Engineer: The target is Macro domain containing protein, with the sequence MITTLAENEVFIAGTNMNGHHYGGAAAQAHRDFGLVWGIPEGLSGQTYAFPTLEREMTKRGTKALERSRDRLYETARALPEKTFLLTPVGMGIAGYSYDEIAPLFVNLPDNIKKVGWNQYADQSQEIINRKVREIEG

The starting minibinder is DYEEEFRRLKERFKERYGFEDDEEAERRLRSFLENGLGNQVRARAGIKDKERAVRMSLKIILSLIEEGNDEDLFFLFPYE

Predicted structure:
Amino acid sequence: MITTLAENEVFIAGTNMNGHHYGGAAAQAHRDFGLVWGIPEGLSGQTYAFPTLEREMTKRGTKALERSRDRLYETARALPEKTFLLTPVGMGIAGYSYDEIAPLFVNLPDNIKKVGWNQYADQSQEIINRKVREIEG
Amino acid sequence: DYEEEFRRLKERFKERYGFEDDEEAERRLRSFLENGLGNQVRARAGIKDKERAVRMSLKIILSLIEEGNDEDLFFLFPYE
Repeated sequence: MITTLAENEVFIAGTNMNGHHYGGAAAQAHRDFGLVWGIPEGLSGQTYAFPTLEREMTKRGTKALERSRDRLYETARALPEKTFLLTPVGMGIAGYSYDEIAPLFVNLPDNIKKVGWNQYADQSQEIINRKVREIEG
Repeated sequence: DYEEEFRRLKERFKERYGFEDDEEAERRLRSFLENGLGNQVRARAGIKDKERAVRMSLKIILSLIEEGNDEDLFFLFPYE
């Protein structure tokens, strides 16, 4: 879980095309890291908004995601002094699977680092199993 | 009753996360329960029935919000 950022770190948060940052990493980024309400894509404060949902809150098509990935990569390459922290965008509220998202992020620039990907899978499994047992048990 | 519990979740969620647009909050929460956490409940907890998984998803989130368990909520809502 990312709770603070070093001065040169940029938090990549999954967003919707409305730029309405109500939940998930987008809400955290809006609250803590300078993601501006109404910005669905690109740099904002110490964040980079990466849209995974259309304005209608549906999944974005593969080509749209690839175009957003290419723009992220271009931004990161233009700012080699920054370290971009890539969370597992789309795999929470948006409902993408690992197999839908992971192949998108091939050939990462050296200054983009995956953060929380292993922790997300392990911790989500534990929480869900525990809560189901508590509620049914 | 699912709709009563959902309404309660929506109010708690709006308070906790600062939702301003009720219609968008509802769309987001219904999609999350059905397509986000609901799918995870089906896959990870083996609850095959979609309706049952959605109802379980509602109970899980509402329970965590009522407990004030911010850490677990983060892992279930970590990324959009």

Analyst: Every structure and outcome here comes from computational prediction, and none is measured.

Engineer: The first step is M to F at binder position 56, in helix 3, which rests against target V132, I135 and E136. Which way does predicted binding move?

Analyst: It stays about flat, so the starting design remains the reference. Phenylalanine covers the same residues, suggesting that either hydrophobic side chain serves.

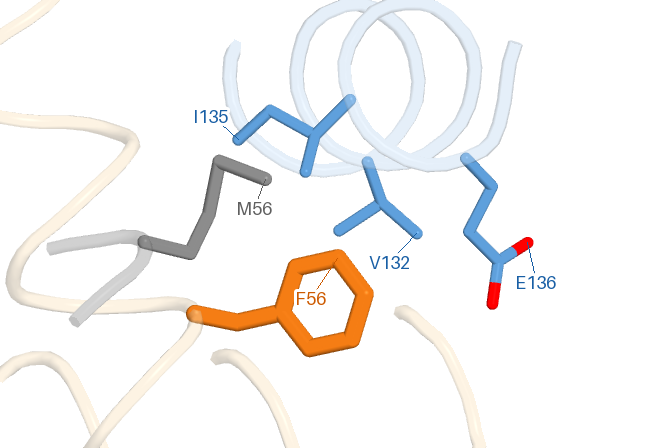
M to F at position 56 beside target V132, I135 and E136, with the old side chain gray, the new one orange and target residues blue. Dashes in these pictures mark polar contacts in a single prediction; the description keeps to bonds found in a majority of the models.

Engineer: Next is S to T at position 31, in helix 2, where serine grazes target M57. Is predicted binding diminished?

Analyst: No, it is enhanced, and this becomes the reference. Threonine hydrogen-bonds to the target's M57 backbone and packs against M57 and I93. Its extra methyl probably suits these nonpolar neighbors.

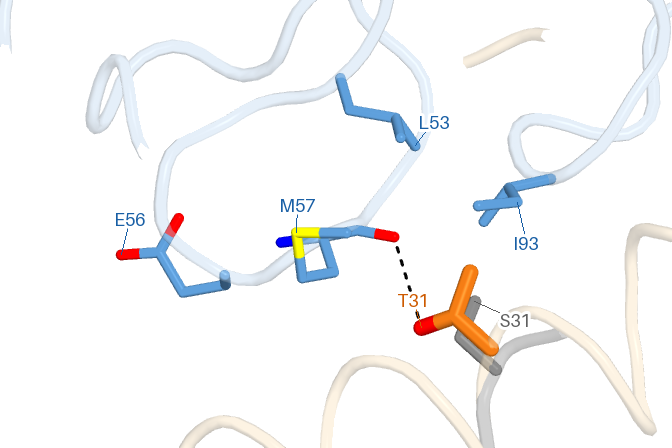
S to T at position 31, with target M57 and I93.

Engineer: Take F to M at loop position 77, which only brushes target G24. Is my colleague right to expect poorer binding?

Analyst: Yes, the prediction is weaker, so the reference stands. Methionine also just brushes G24, and the local contacts don't explain the drop.

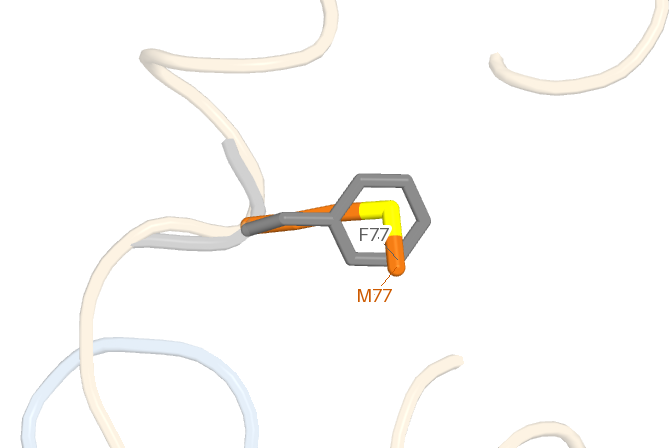
F to M at position 77, with no target residue near enough to draw.

Engineer: What is the impact of L to G at position 37 with E to D at position 80? The leucine packs against target I128. The terminal glutamate lies against target G14, T15 and L53 and hydrogen-bonds with N16, T52 and G90.

Analyst: Strongly negative in the prediction, and neither is kept. Glycine has no steady contact, and the shorter aspartate only skims its site. Either loss could be responsible.

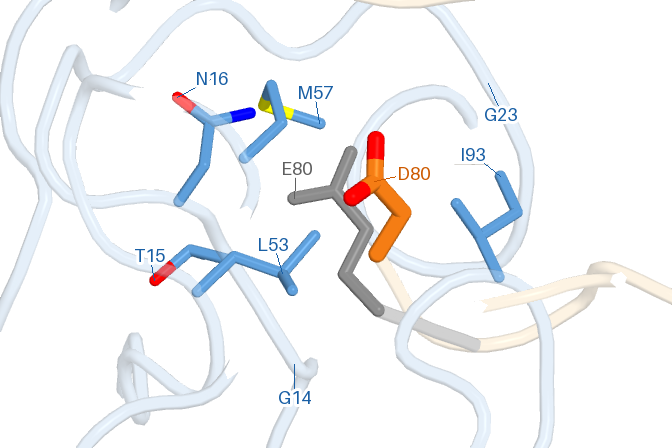
E to D at position 80, with target G14, T15, N16 and L53.

Engineer: Now F to Y at position 13, F to I at 19 and R to K at 44. Binder F13 has no steady contact, F19 touches target Y22, and R44 hydrogen-bonds to target A121, S124 and Q125. Where does predicted binding go?

Analyst: Upward, and all three enter the reference. Tyrosine stays clear of the target, isoleucine still meets Y22, and lysine keeps bonds to S124 and, through its backbone, Q125. Binder R27 and R28 gain contacts elsewhere, but no single substitution can take the credit.

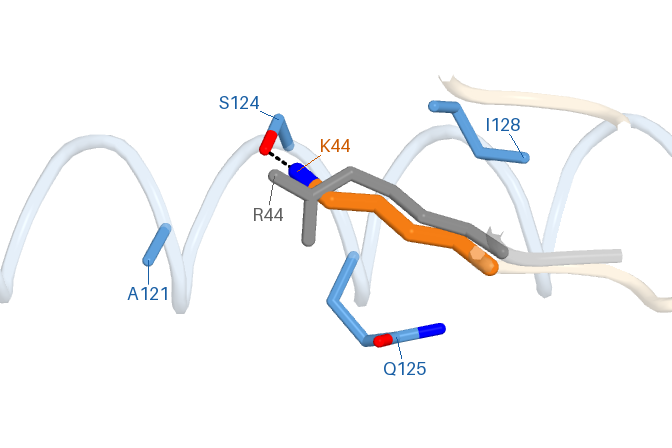
R to K at position 44, with target A121, S124, Q125 and I128.

Engineer: Does E to A at position 80, where glutamate bonds to target N16, diminish predicted binding?

Analyst: Yes, so glutamate stays. Alanine keeps the backbone bonds to target T52 and G90 but loses N16, T15 and L53, so the side chain itself seems to matter.

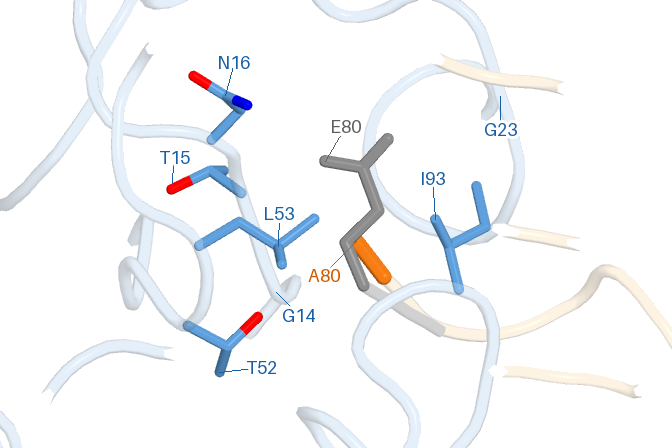
E to A at position 80, with target G14, T15, N16 and T52.

Engineer: And E to Q at that same position beside target N16? My colleague expects it to trail the reference.

Analyst: The prediction agrees, and it is set aside. Glutamine preserves most contacts, losing the bond to the N16 backbone. Length alone seems insufficient; the carboxylate may be the better hydrogen-bond acceptor here.

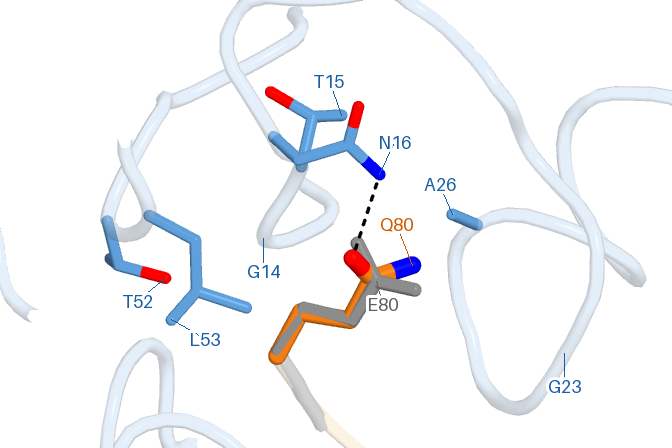
E to Q at position 80, with target T15, N16 and L53.

Engineer: How would you describe E to D at position 24 with A to S at 45, both in helix 2? The glutamate bonds to and rests against target H20; the alanine grazes target I128, N129 and V132.

Analyst: As negative for predicted binding, so both are dropped. Aspartate keeps the bond but not the packing, while serine still only grazes. Shorter reach may matter, though the effects can't be separated.

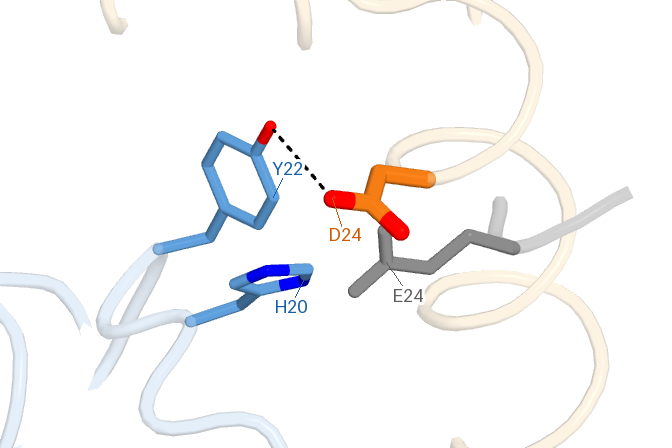
E to D at position 24, with target H20 and Y22.

Engineer: Consider F to Y at position 74 with Y to G at 79. Binder F74 touches target M1 and G24. Binder Y79 lies against target A25, T87, P88 and Y120, with backbone bonds to G92 and I93. Which direction does the prediction take?

Analyst: Upward, giving a new reference. The new tyrosine hydrogen-bonds to target Q28. Glycine gives up the ring's packing but keeps the I93 bond, and binder E80 trades its backbone bond with target G90 for one with A94. The added hydroxyl or a more flexible tail could explain the gain.

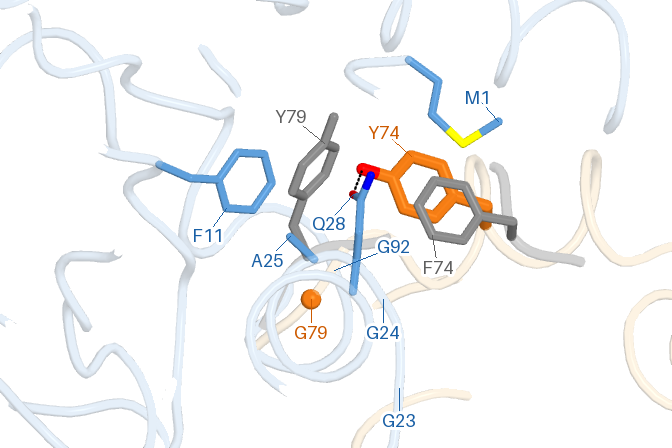
F to Y at position 74 and Y to G at 79, with target M1, A25, Q28 and G92.

Engineer: Is predicted binding diminished by I to M at position 19 with T to S at 31? The isoleucine touches target Y22; the threonine meets target M57 and I93.

Analyst: Yes, greatly, and the reference holds. Methionine still meets Y22, and serine keeps the M57 backbone bond but loses I93. That fits the methyl's earlier benefit, although position 19 may contribute.

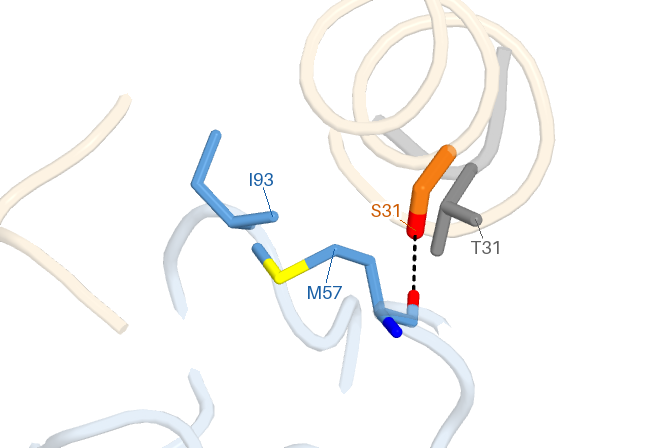
T to S at position 31, with target M57 and I93.

Engineer: Binder R27 lies against target E56 and M57, and binder F75 against target Q119 and Q123. My colleague expects poorer binding from R to Y at position 27 with F to L at 75. Do you?

Analyst: Yes, the prediction is much poorer, and neither stays. Tyrosine adds a bond to the E56 backbone and leucine reaches target I127, but binder T31 loses its M57 bond. That loss, or removing a positive charge near E56, might outweigh the additions.

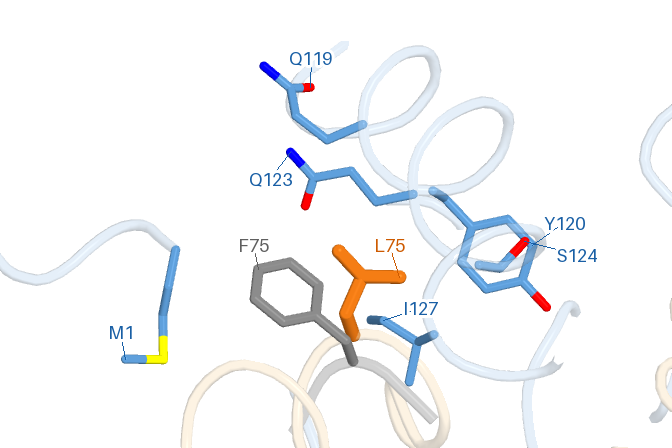
F to L at position 75, with target Q119, Q123 and I127.

Engineer: What about I to W at position 60 with Y to M at 74? The isoleucine packs against target K131; the tyrosine touches target M1 and bonds to Q28.

Analyst: The predicted impact is strongly negative, so both are discarded. The complex can't be placed reliably, leaving the new contacts unknown. Tryptophan might crowd the target helix, and methionine lacks the hydroxyl, but these are guesses.

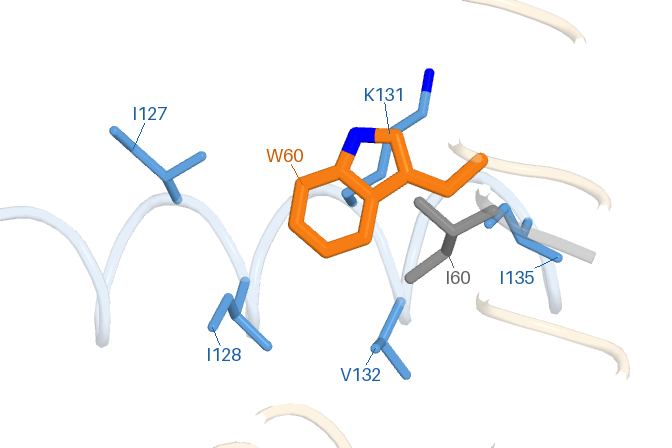
I to W at position 60, with target I128, K131 and I135.

Engineer: F to M at position 77 comes up again, with phenylalanine now resting on target I93. How does predicted binding move?

Analyst: Hardly at all, and phenylalanine stays. Methionine leaves I93 and brushes target G24. The same substitution hurt earlier, so its effect seems to depend on the surrounding sequence.

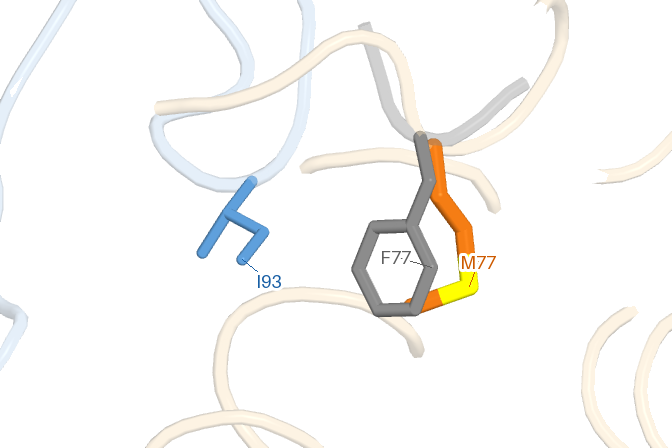
F to M at position 77, with target I93.

Engineer: Binder P78 sits against target G92 and Y120, with a backbone bond to A25. Does P to W at position 78 diminish predicted binding?

Analyst: Yes, sharply, so proline remains. Tryptophan loses those contacts and lies against target M1 and G24, while binder R27 and R28 lose contacts too. The bulky ring probably displaces the tail.

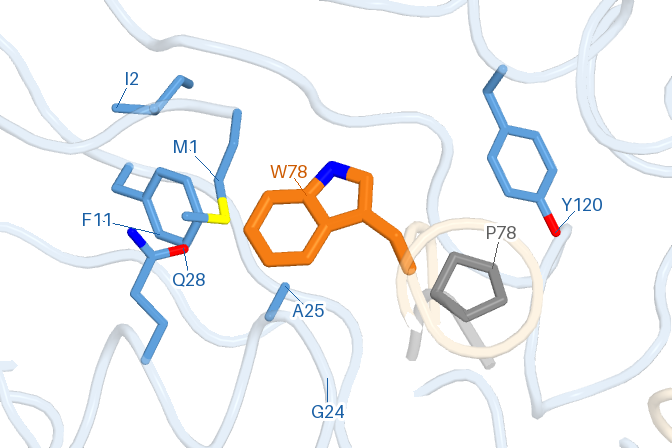
P to W at position 78, with target M1, G24, A25 and Y120.

Engineer: Next, A to E at position 43, which has no steady contact, with E to Q at 80, which bonds to target N16, T52 and A94. Is my colleague right to expect weaker binding?

Analyst: In the prediction, yes, and the reference is unchanged. The new glutamate barely reaches target S97, and glutamine loses the N16 and A94 bonds. This echoes glutamine's earlier result, though position 43 may share the blame.

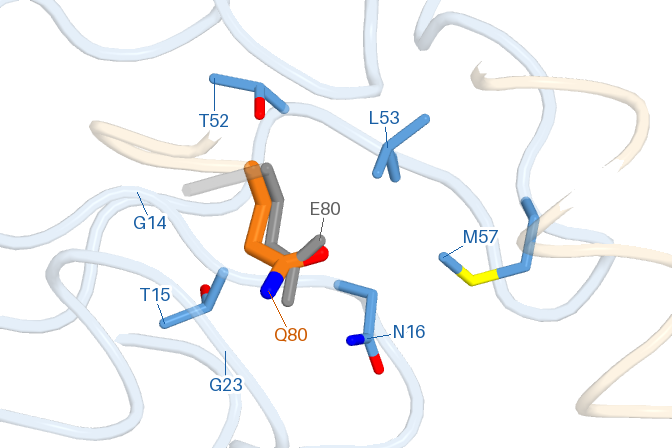
E to Q at position 80, with target T15, N16 and T52.

Engineer: How would you rate G to K at position 36, in helix 2, which skims target G92, I93 and G95?

Analyst: Strongly negative for predicted binding, so glycine stays. Lysine bonds to the target's M91 backbone, but binder E24, R27 and R28 all lose contacts. A long side chain here likely pushes the helix out of position.

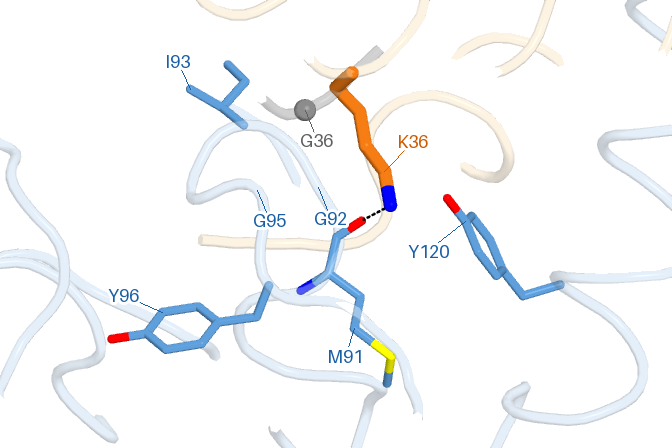
G to K at position 36, with target M91, G92, I93 and G95.

Engineer: Take F to L at position 32, against target I93, with L to I at 76, against target S124, I127 and I128. Which way does the prediction go?

Analyst: Upward, and both join the reference. Leucine still meets I93, while isoleucine retains only I127. The contacts don't explain the gain, and neither substitution is tested alone.

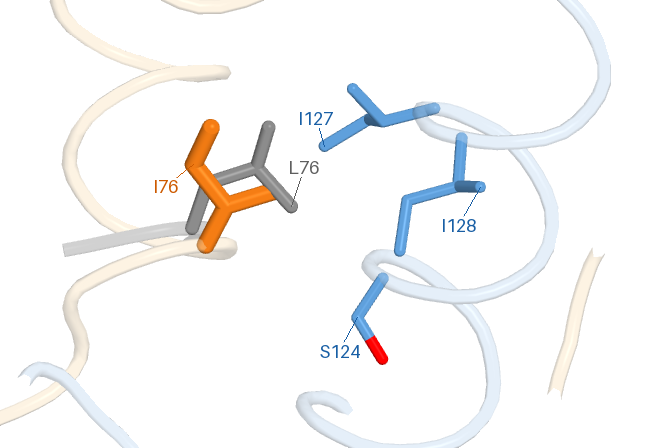
L to I at position 76, with target S124, I127 and I128.

Engineer: Binder R28 hydrogen-bonds to the target's H20 backbone and packs against Y22 and M57. Is predicted binding diminished by R to N at position 28?

Analyst: Yes, severely, so arginine stays. Asparagine keeps only M57, probably because it is too short to span the site.

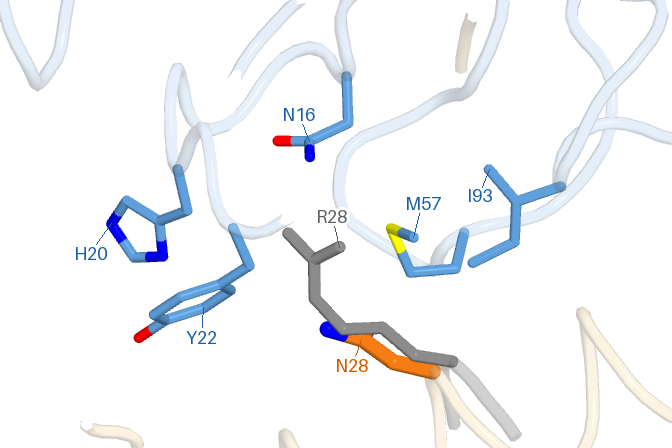
R to N at position 28, with target H20, Y22 and M57.

Engineer: Which design comes out best?

Analyst: The reference carrying Y13, I19, T31, L32, K44, Y74, I76 and G79. It has a confidently modelled interface and is predicted to bind far better than the start. Its sequence is DYEEEFRRLKERYKERYGIEDDEEAERRLRTLLENGLGNQVRAKAGIKDKERAVRMSLKIILSLIEEGNDEDLYFIFPGE

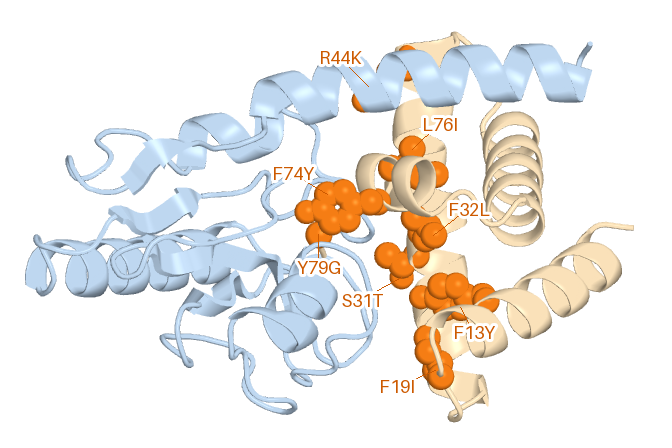
The final complex, with the target pale blue, the binder pale orange and side chains that differ from the start as orange spheres.

Engineer: So what does this target want from a binder?

Analyst: Along helix 2, the predictions favor a long arginine at 28 reaching target H20 and Y22, threonine at 31 beside target M57 and I93, and glycine at 36, where space seems tight. In the tail, they favor proline at 78 and glutamate at 80, tucked against target G14, T15 and L53, although its N16 bond is absent from the final model.

Hydrophobic binder residues 37, 56, 60 and 76 cover the target helix from I127 to I135, flanked by salt bridges from binder R52, E67 and D72 to target E136, K131 and R130; those bridges go untested. Binder Y74, bonding to target Q28, and G79 are favored as a pair.

The predictions argue against bulk at 36 or 78, a shorter side chain at 28, and a shorter or neutral one at 80. An added hydrogen bond is no guarantee of improvement when established contacts are lost with it.